# Mutating a nanobody against ApaG

A loop valine, contacted through both side chain and backbone, is the most distinctive residue of this site on ApaG, a Co2+/Mg2+ efflux protein from a Gammaproteobacteria bacterium. The binder is a 112-residue nanobody.

Target sequence: MEASEFIKIDVTTSYIREQSDPVCGRYVFSYSIKIRNDGDERVRLLRRYWHIRDEIGKIQEVNGDGVVGQKPVILPKQTFEYTSAAIISTETGTMRGNYEMEYLSGEKFIAPVDPFLLAIPHVTH

Starting binder: EVQLVESGGGLVQAGGSLRLSCVASGIEVGTSTLAWYRQPPGNERDWVATIVLSVKYYADSVKGRFTVSRDNAKNTLYLQMNSLEPEDTATYYCWDYYREIWGQGTLVTVSS

Folding the sequences together gives this model.
């Protein structure tokens, strides 16, 4: 039984037209993430990792402490939510990654984030 | 080359206000995730505020008193600090979230 099985992650994305510039190949997306702790122990989010791939194969990788400046503690049955941004060079791309989490004991584990799509409206595939 | 240059620090009386500026080059402030941190004398850097898209996040200790904002035309990030307390005394740093680049800092001293 993996500790990550108790961490439920939901992602919602949006294309941000007013901050994008398609002529210059800049497509800005927001991603809003809800992290729910279905386990019995508090956890703290320590680090994030993102793998971002556009449709022509360009890859961006992000490794860093916390999210949006925070290392939130998520108590049993609580949800933490935040929004951040990704910029890609094509109308579509994919994101995946994980969070490094920590129990009160100091024991660490990885909570994976399944791949999700970044796409402008009106574009399929 | 990305550079962040803070300014606007100084000496201010408790209860007063200051606005800090962080002028960026080599990145576009309007599409970046940027933050303010502060380092009180003899202490570690503490997170203050983050701006991402139209969303703003604040540390509990500054909520309601500080406002982060940006001016894309001037490629500048701001921190408006109101109702300053002596505990706000620190060197304030601008920080690029994804590139993990710091500015040189600007000192704010709040006297009682």
């Amino acid at each position: 039984m993996e500790a990550s099985e108790f961490i439920k992650i939901d992602v919602t994305t949006s294309y941000i037209r007013e901050q994008s510039d398609p002529v210059c190949g800049r497509y800005v997306f927001s991603y809003s993430i809800k992290i729910r702790n279905d386990g019995d122990e508090r956890v703290r989010l320590l680090r994030r990792y993102w793998h971002i791939r556009d449709e022509i194969g360009k890859i961006q990788e992000v490794n860093g402490d916390g999210v949006v400046g925070q290392k939130p503690v998520i108590l049993p049955k609580q949800t933490f939510e935040y929004t951040s941004a990704a910029i890609i060079s094509t109308e579509t791309g994919t994101m995946r990654g994980n969070y490094e989490m920590e129990y009160l004991s100091g024991e660490k584990f990885i909570a994976p984030v399944d791949p999700f799509l970044l796409a402008i409206p009106h574009v399929t595939h | 080359e990305v550079q962040l240059v803070e300014s606007g620090g100084g000496l201010v009386q408790a209860g007063g206000s200051l606005r800090l500026s962080c002028v960026a080059s080599g990145i576009e402030v309007g599409t970046s995730t940027l933050a303010w941190y502060r380092q009180p004398p003899g202490n570690e850097r503490d997170w203050v505020a983050t701006i991402v898209l139209s969303v703003k996040y604040y540390a509990d200790s500054v909520k309601g008193r500080f406002t982060v904002s940006r001016d894309n035309a001037k490629n500048t990030l701001y921190l408006q600090m109101n109702s300053l307390e002596p505990e706000d005394t620190a060197t304030y740093y601008c920080w690029d979230y994804y590139r993990e680049i710091w500015g040189q800092g600007t000192l704010v001293t709040v006297s009682s």

All structures and binding outcomes here come from computation, and none is measured. Numbering is sequential along each chain, and residues are the binder's unless marked as the target's. Each trial mutates the best design so far, the parent, and only improvements carry forward.

Trial 1. What happens to binding with Thr50 to Ile and Leu53 to Ala, both in CDR2? Result: Predicted binding falls sharply. In the parent, Thr50 rests against target Val68 and hydrogen-bonds to its backbone, while Leu53 nestles among target Ile16, Ser30 and Ala85. The variant cannot be placed reliably, and the two mutations' effects cannot be separated.

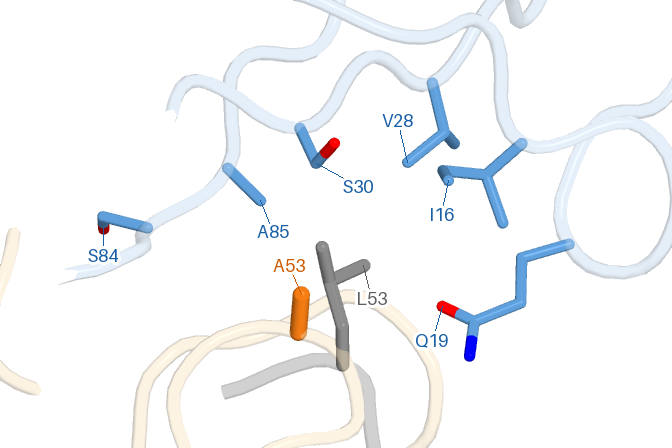
Leu53 to Ala, overlaid on the parent's pose near target Ile16, Ser30 and Ala85, with the old side chain gray, the new orange and target residues blue. These views use one predicted model apiece and draw its polar contacts as dashes; the discussion ignores those that don't recur across predictions.

Trial 2. Is Thr33 to Val, in CDR1, favourable for binding? Result: It is predicted to be neutral, so Thr33 stays. Threonine has no steady target contact, and the similarly sized valine only grazes target Ser84 and Ala85.

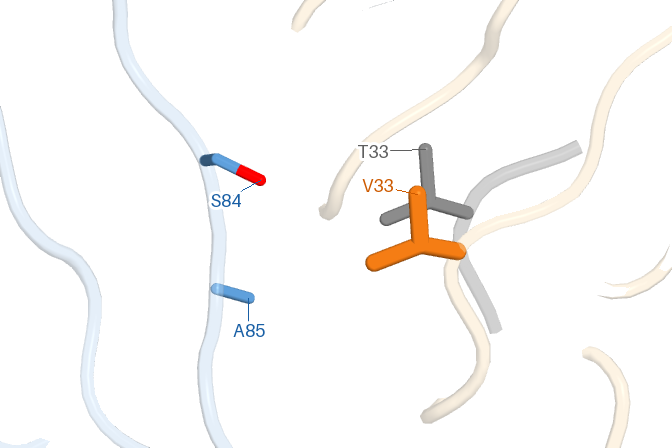
Thr33 to Val beside target Ser84 and Ala85.

Trial 3. How does Thr50 to Trp alter recognition of the target? Result: Modelled recognition worsens greatly. No dependable binding arrangement emerges. Tryptophan lacks the hydroxyl that bonds to the backbone of target Val68, and its rings are probably too bulky to fit against that loop.

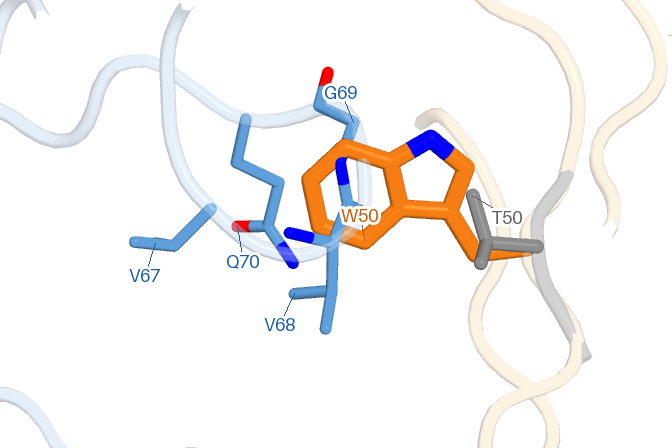
Thr50 to Trp, overlaid on the parent's pose near target Val67 through Gln70.

Trial 4. If the binder carried Thr50 to Ser, would binding strengthen? Result: No, it is expected to weaken greatly. Serine keeps a hydroxyl, yet the binder's position becomes uncertain. This suggests that threonine's methyl group matters too, perhaps by touching target Val68 or orienting the hydrogen bond.

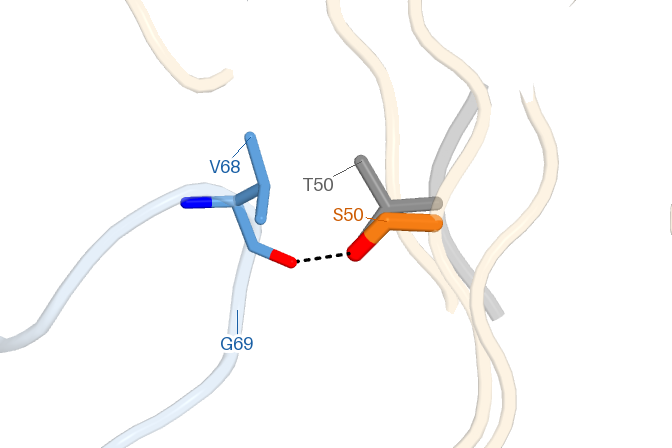
Thr50 to Ser beside target Val68 and Gly69.

Trial 5. What happens to binding with Thr33 to Ile and, in CDR3, Tyr98 to Leu? Result: It is predicted to go down. Thr33 has no steady contact to lose, but Tyr98 touches target Val62 and hydrogen-bonds to target Ser84 and the backbone of target Ala85. With no trustworthy placement of the variant, the cause remains unclear.

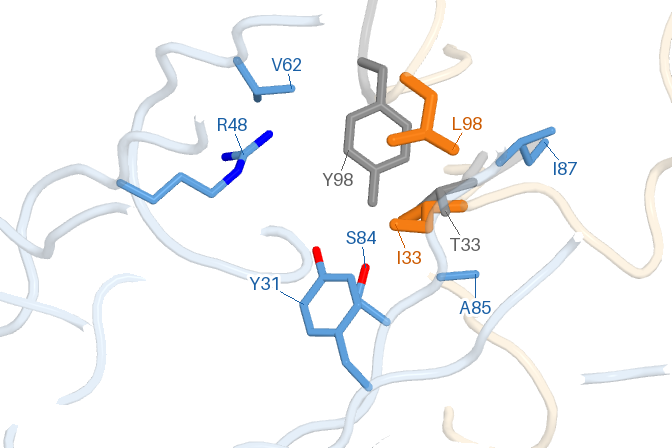
Tyr98 to Leu and Thr33 to Ile near target Val62, Ser84 and Ala85.

Trial 6. Is Leu53 to Glu a favourable change? Result: No, it is computed to be highly unfavourable. The binder finds no convincing position. Leucine's patch of target Ile16, Ser30 and Ala85 is largely nonpolar, so burying a charge there is probably costly.

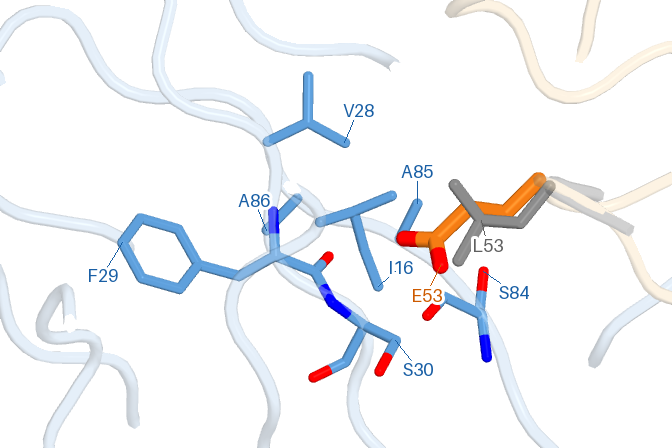
Leu53 to Glu, overlaid on the parent's pose near target Ile16, Ser30 and Ala85.

Trial 7. How does Glu28 to Asp, in CDR1, alter recognition? Result: Predicted recognition is essentially unchanged, and Glu28 stays. Both acids form a salt bridge with target Arg26, which apparently tolerates the shorter reach.

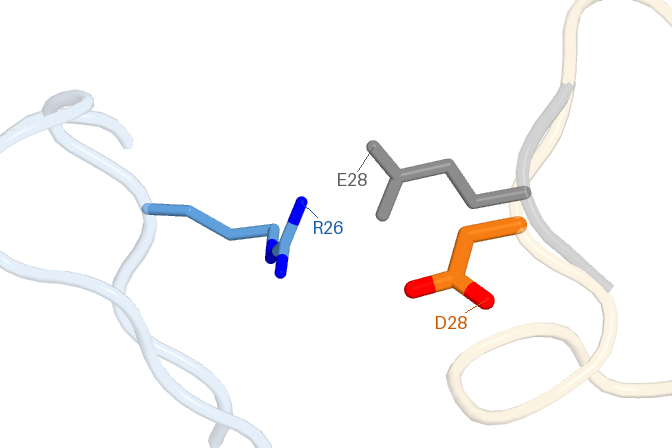
Glu28 to Asp beside target Arg26.

Trial 8. If the binder carried Tyr98 to Ile, would binding strengthen? Result: Yes, it is predicted to, and this variant becomes the parent. Isoleucine gives up tyrosine's hydrogen bonds but still touches target Val62. Meanwhile, the Tyr97 backbone gains a hydrogen bond to target Arg48, and Glu100 gains one to the backbone of target Asp65. The smaller, beta-branched side chain may let CDR3 settle better.

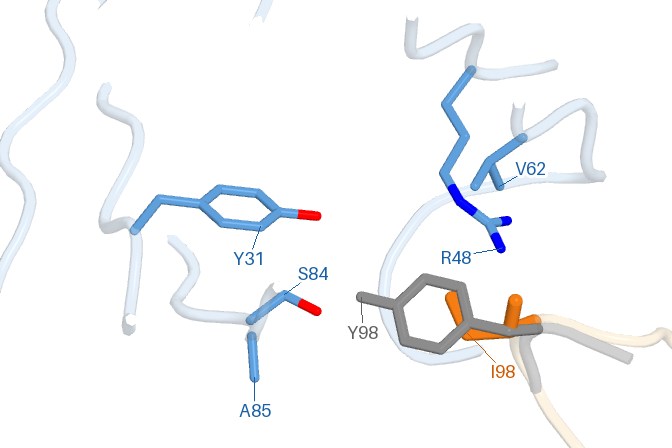
Tyr98 to Ile near target Arg48, Val62 and Ser84.

Trial 9. What happens to binding with Glu100 to Gln, in CDR3? Result: Computed binding declines. Glutamine loses the hydrogen bond to the backbone of target Asp65. Tyr97 also slips off target Val67, and Ile98 off target Val62, suggesting that glutamate helps position the loop in this parent.

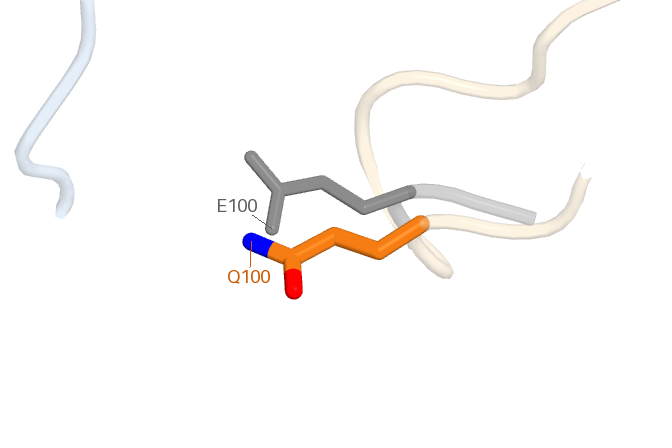
Glu100 to Gln, with the parent overlaid on the variant's pose and no target residue close enough to draw.

Trial 10. Are Glu28 to Ile and Tyr97 to Asp, in CDR1 and CDR3, favourable together? Result: Yes, the prediction is favourable, and both enter the parent. Ile28 leans on target Arg26 in place of the salt bridge. Asp97 gives up tyrosine's contacts with target Val67 and Val68 but forms a salt bridge with target Arg48. Val52 gains contact with target Ala85 and Val55 with target Thr83, while Glu100 loses its hydrogen bond. The new charge pair may help, but neither mutation is tested alone.

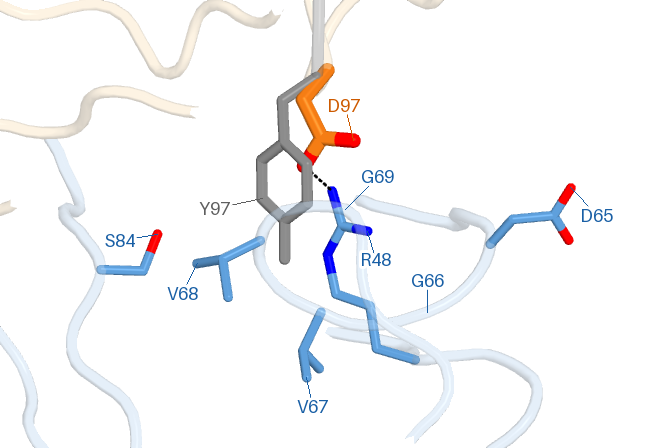
Tyr97 to Asp near target Arg48, Val67 and Val68.

Trial 11. How does Val55 to Arg, in CDR2, alter recognition? Result: Modelled recognition worsens. Both side chains lie against target Thr83, so the contacts do not explain the decline.

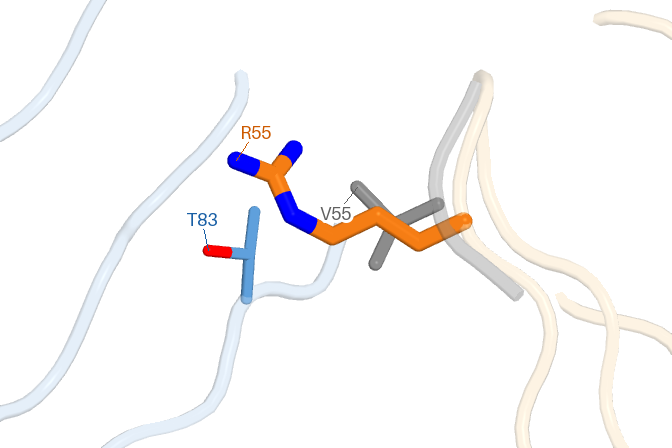
Val55 to Arg beside target Thr83.

Trial 12. Would Thr31 to Ala, in CDR1, together with Thr50 to Pro strengthen binding? Result: No, predicted binding is far weaker. Thr31 sits against target Val28, whereas alanine merely brushes target Gln19, Val28 and Ile87. Proline still touches target Val68 but cannot donate a hydrogen bond to it. Either loss could outweigh a new bond from framework Trp47 to the backbone of target Gly69.

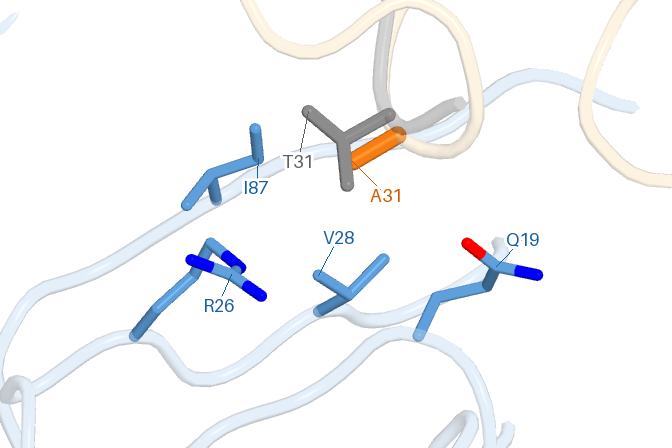
Thr31 to Ala near target Gln19, Val28 and Ile87.

Trial 13. What happens to binding with Thr33 to Val in the present parent? Result: It is predicted to go up, and Val33 is kept. Threonine only skims target Ser84, while valine makes a nonpolar contact with target Ala85. Thr31 gains contact with target Arg26 and Trp47 with target Val68, though Val55 leaves target Thr83. The same mutation is neutral in trial 2, so the intervening changes probably let valine sit closer.

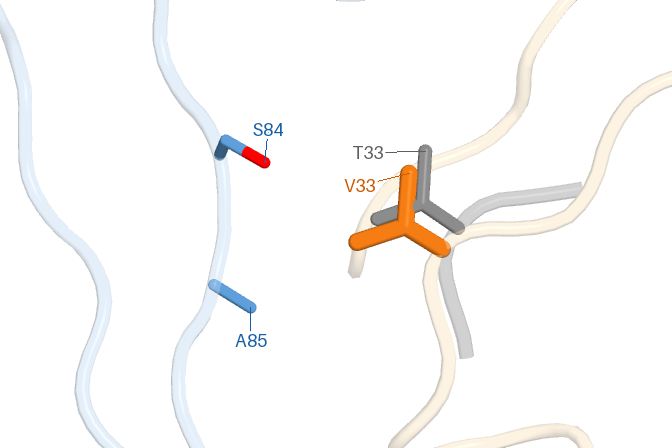
Thr33 to Val near target Ser84 and Ala85.

Trial 14. Is Asp97 to Ile favourable for binding? Result: No, it is predicted to be very unfavourable. Isoleucine touches target Val68 and its backbone bonds to target Arg48, but the salt bridge disappears. Thr31 and Trp47 lose their newest contacts, although Ile98 regains target Val62. Added nonpolar contact seems a poor substitute for a side chain that bonds to the arginine.

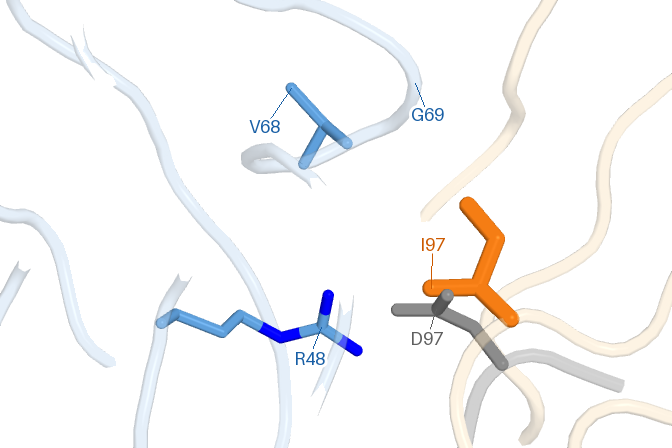
Asp97 to Ile near target Arg48 and Val68.

Trial 15. How do Leu53 to Ser and Tyr57 to His, both in CDR2, alter recognition? Result: Computed recognition deteriorates severely. In the parent, Leu53 covers its largely nonpolar patch, while Tyr57 lies against target Val68 and hydrogen-bonds to the backbone of target Thr83. Smaller polar replacements could undermine either site, but the variant has no reliable placement to show which.

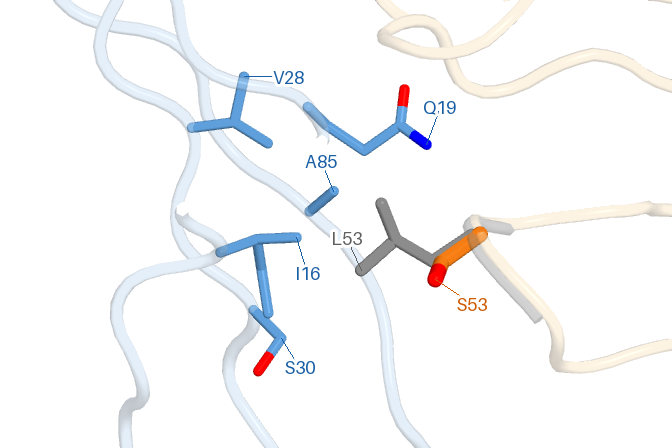
Leu53 to Ser, overlaid on the parent's pose near target Ile16, Ser30 and Ala85.

Trial 16. If the binder carried Tyr57 to Thr, would binding strengthen? Result: No, it is expected to weaken sharply. Threonine only grazes target Gln70 and seems too short to span target Val68 and Thr83. Thr31 also loses target Gln19, Arg26 and Val28. New contacts from Tyr37, Val55 and Glu100 do not compensate.

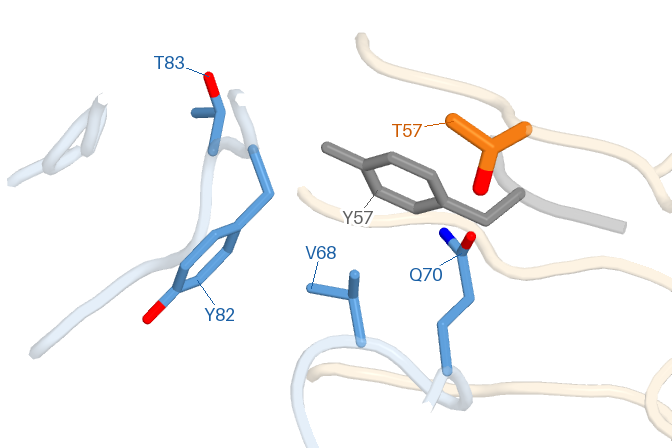
Tyr57 to Thr near target Val68, Gln70 and Thr83.

The best design comes from trial 13 and carries Glu28 to Ile, Thr33 to Val, Tyr97 to Asp and Tyr98 to Ile. It is predicted to bind far better than the start, with a confidently modelled interface.

Final binder: EVQLVESGGGLVQAGGSLRLSCVASGIIVGTSVLAWYRQPPGNERDWVATIVLSVKYYADSVKGRFTVSRDNAKNTLYLQMNSLEPEDTATYYCWDDIREIWGQGTLVTVSS

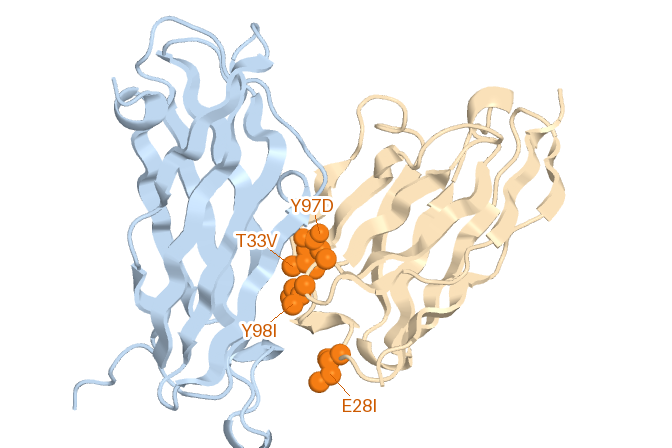
The final complex, with the target pale blue, the binder pale orange and the mutated side chains as orange spheres.

Against this target, the predictions favour a CDR2 with threonine at 50 for target Val68, a nonpolar leucine at 53 for the patch around target Ile16, and tyrosine at 57 to span target Val68 and Thr83. Trp47 and Val52 add contacts but are untested. In CDR3, they favour aspartate at 97 facing target Arg48, introduced alongside Ile28, and isoleucine at 98, which ends up against target Ile87. In CDR1, Thr31 lies on the patch around target Val28, and valine at 33 helps once the other mutations are present.

The predictions argue against replacing Thr50, even with serine, placing an acid at 53 or arginine at 55, shortening Tyr57, or trading Asp97 for isoleucine. They also prefer glutamate to glutamine at 100 in the one parent where these are compared.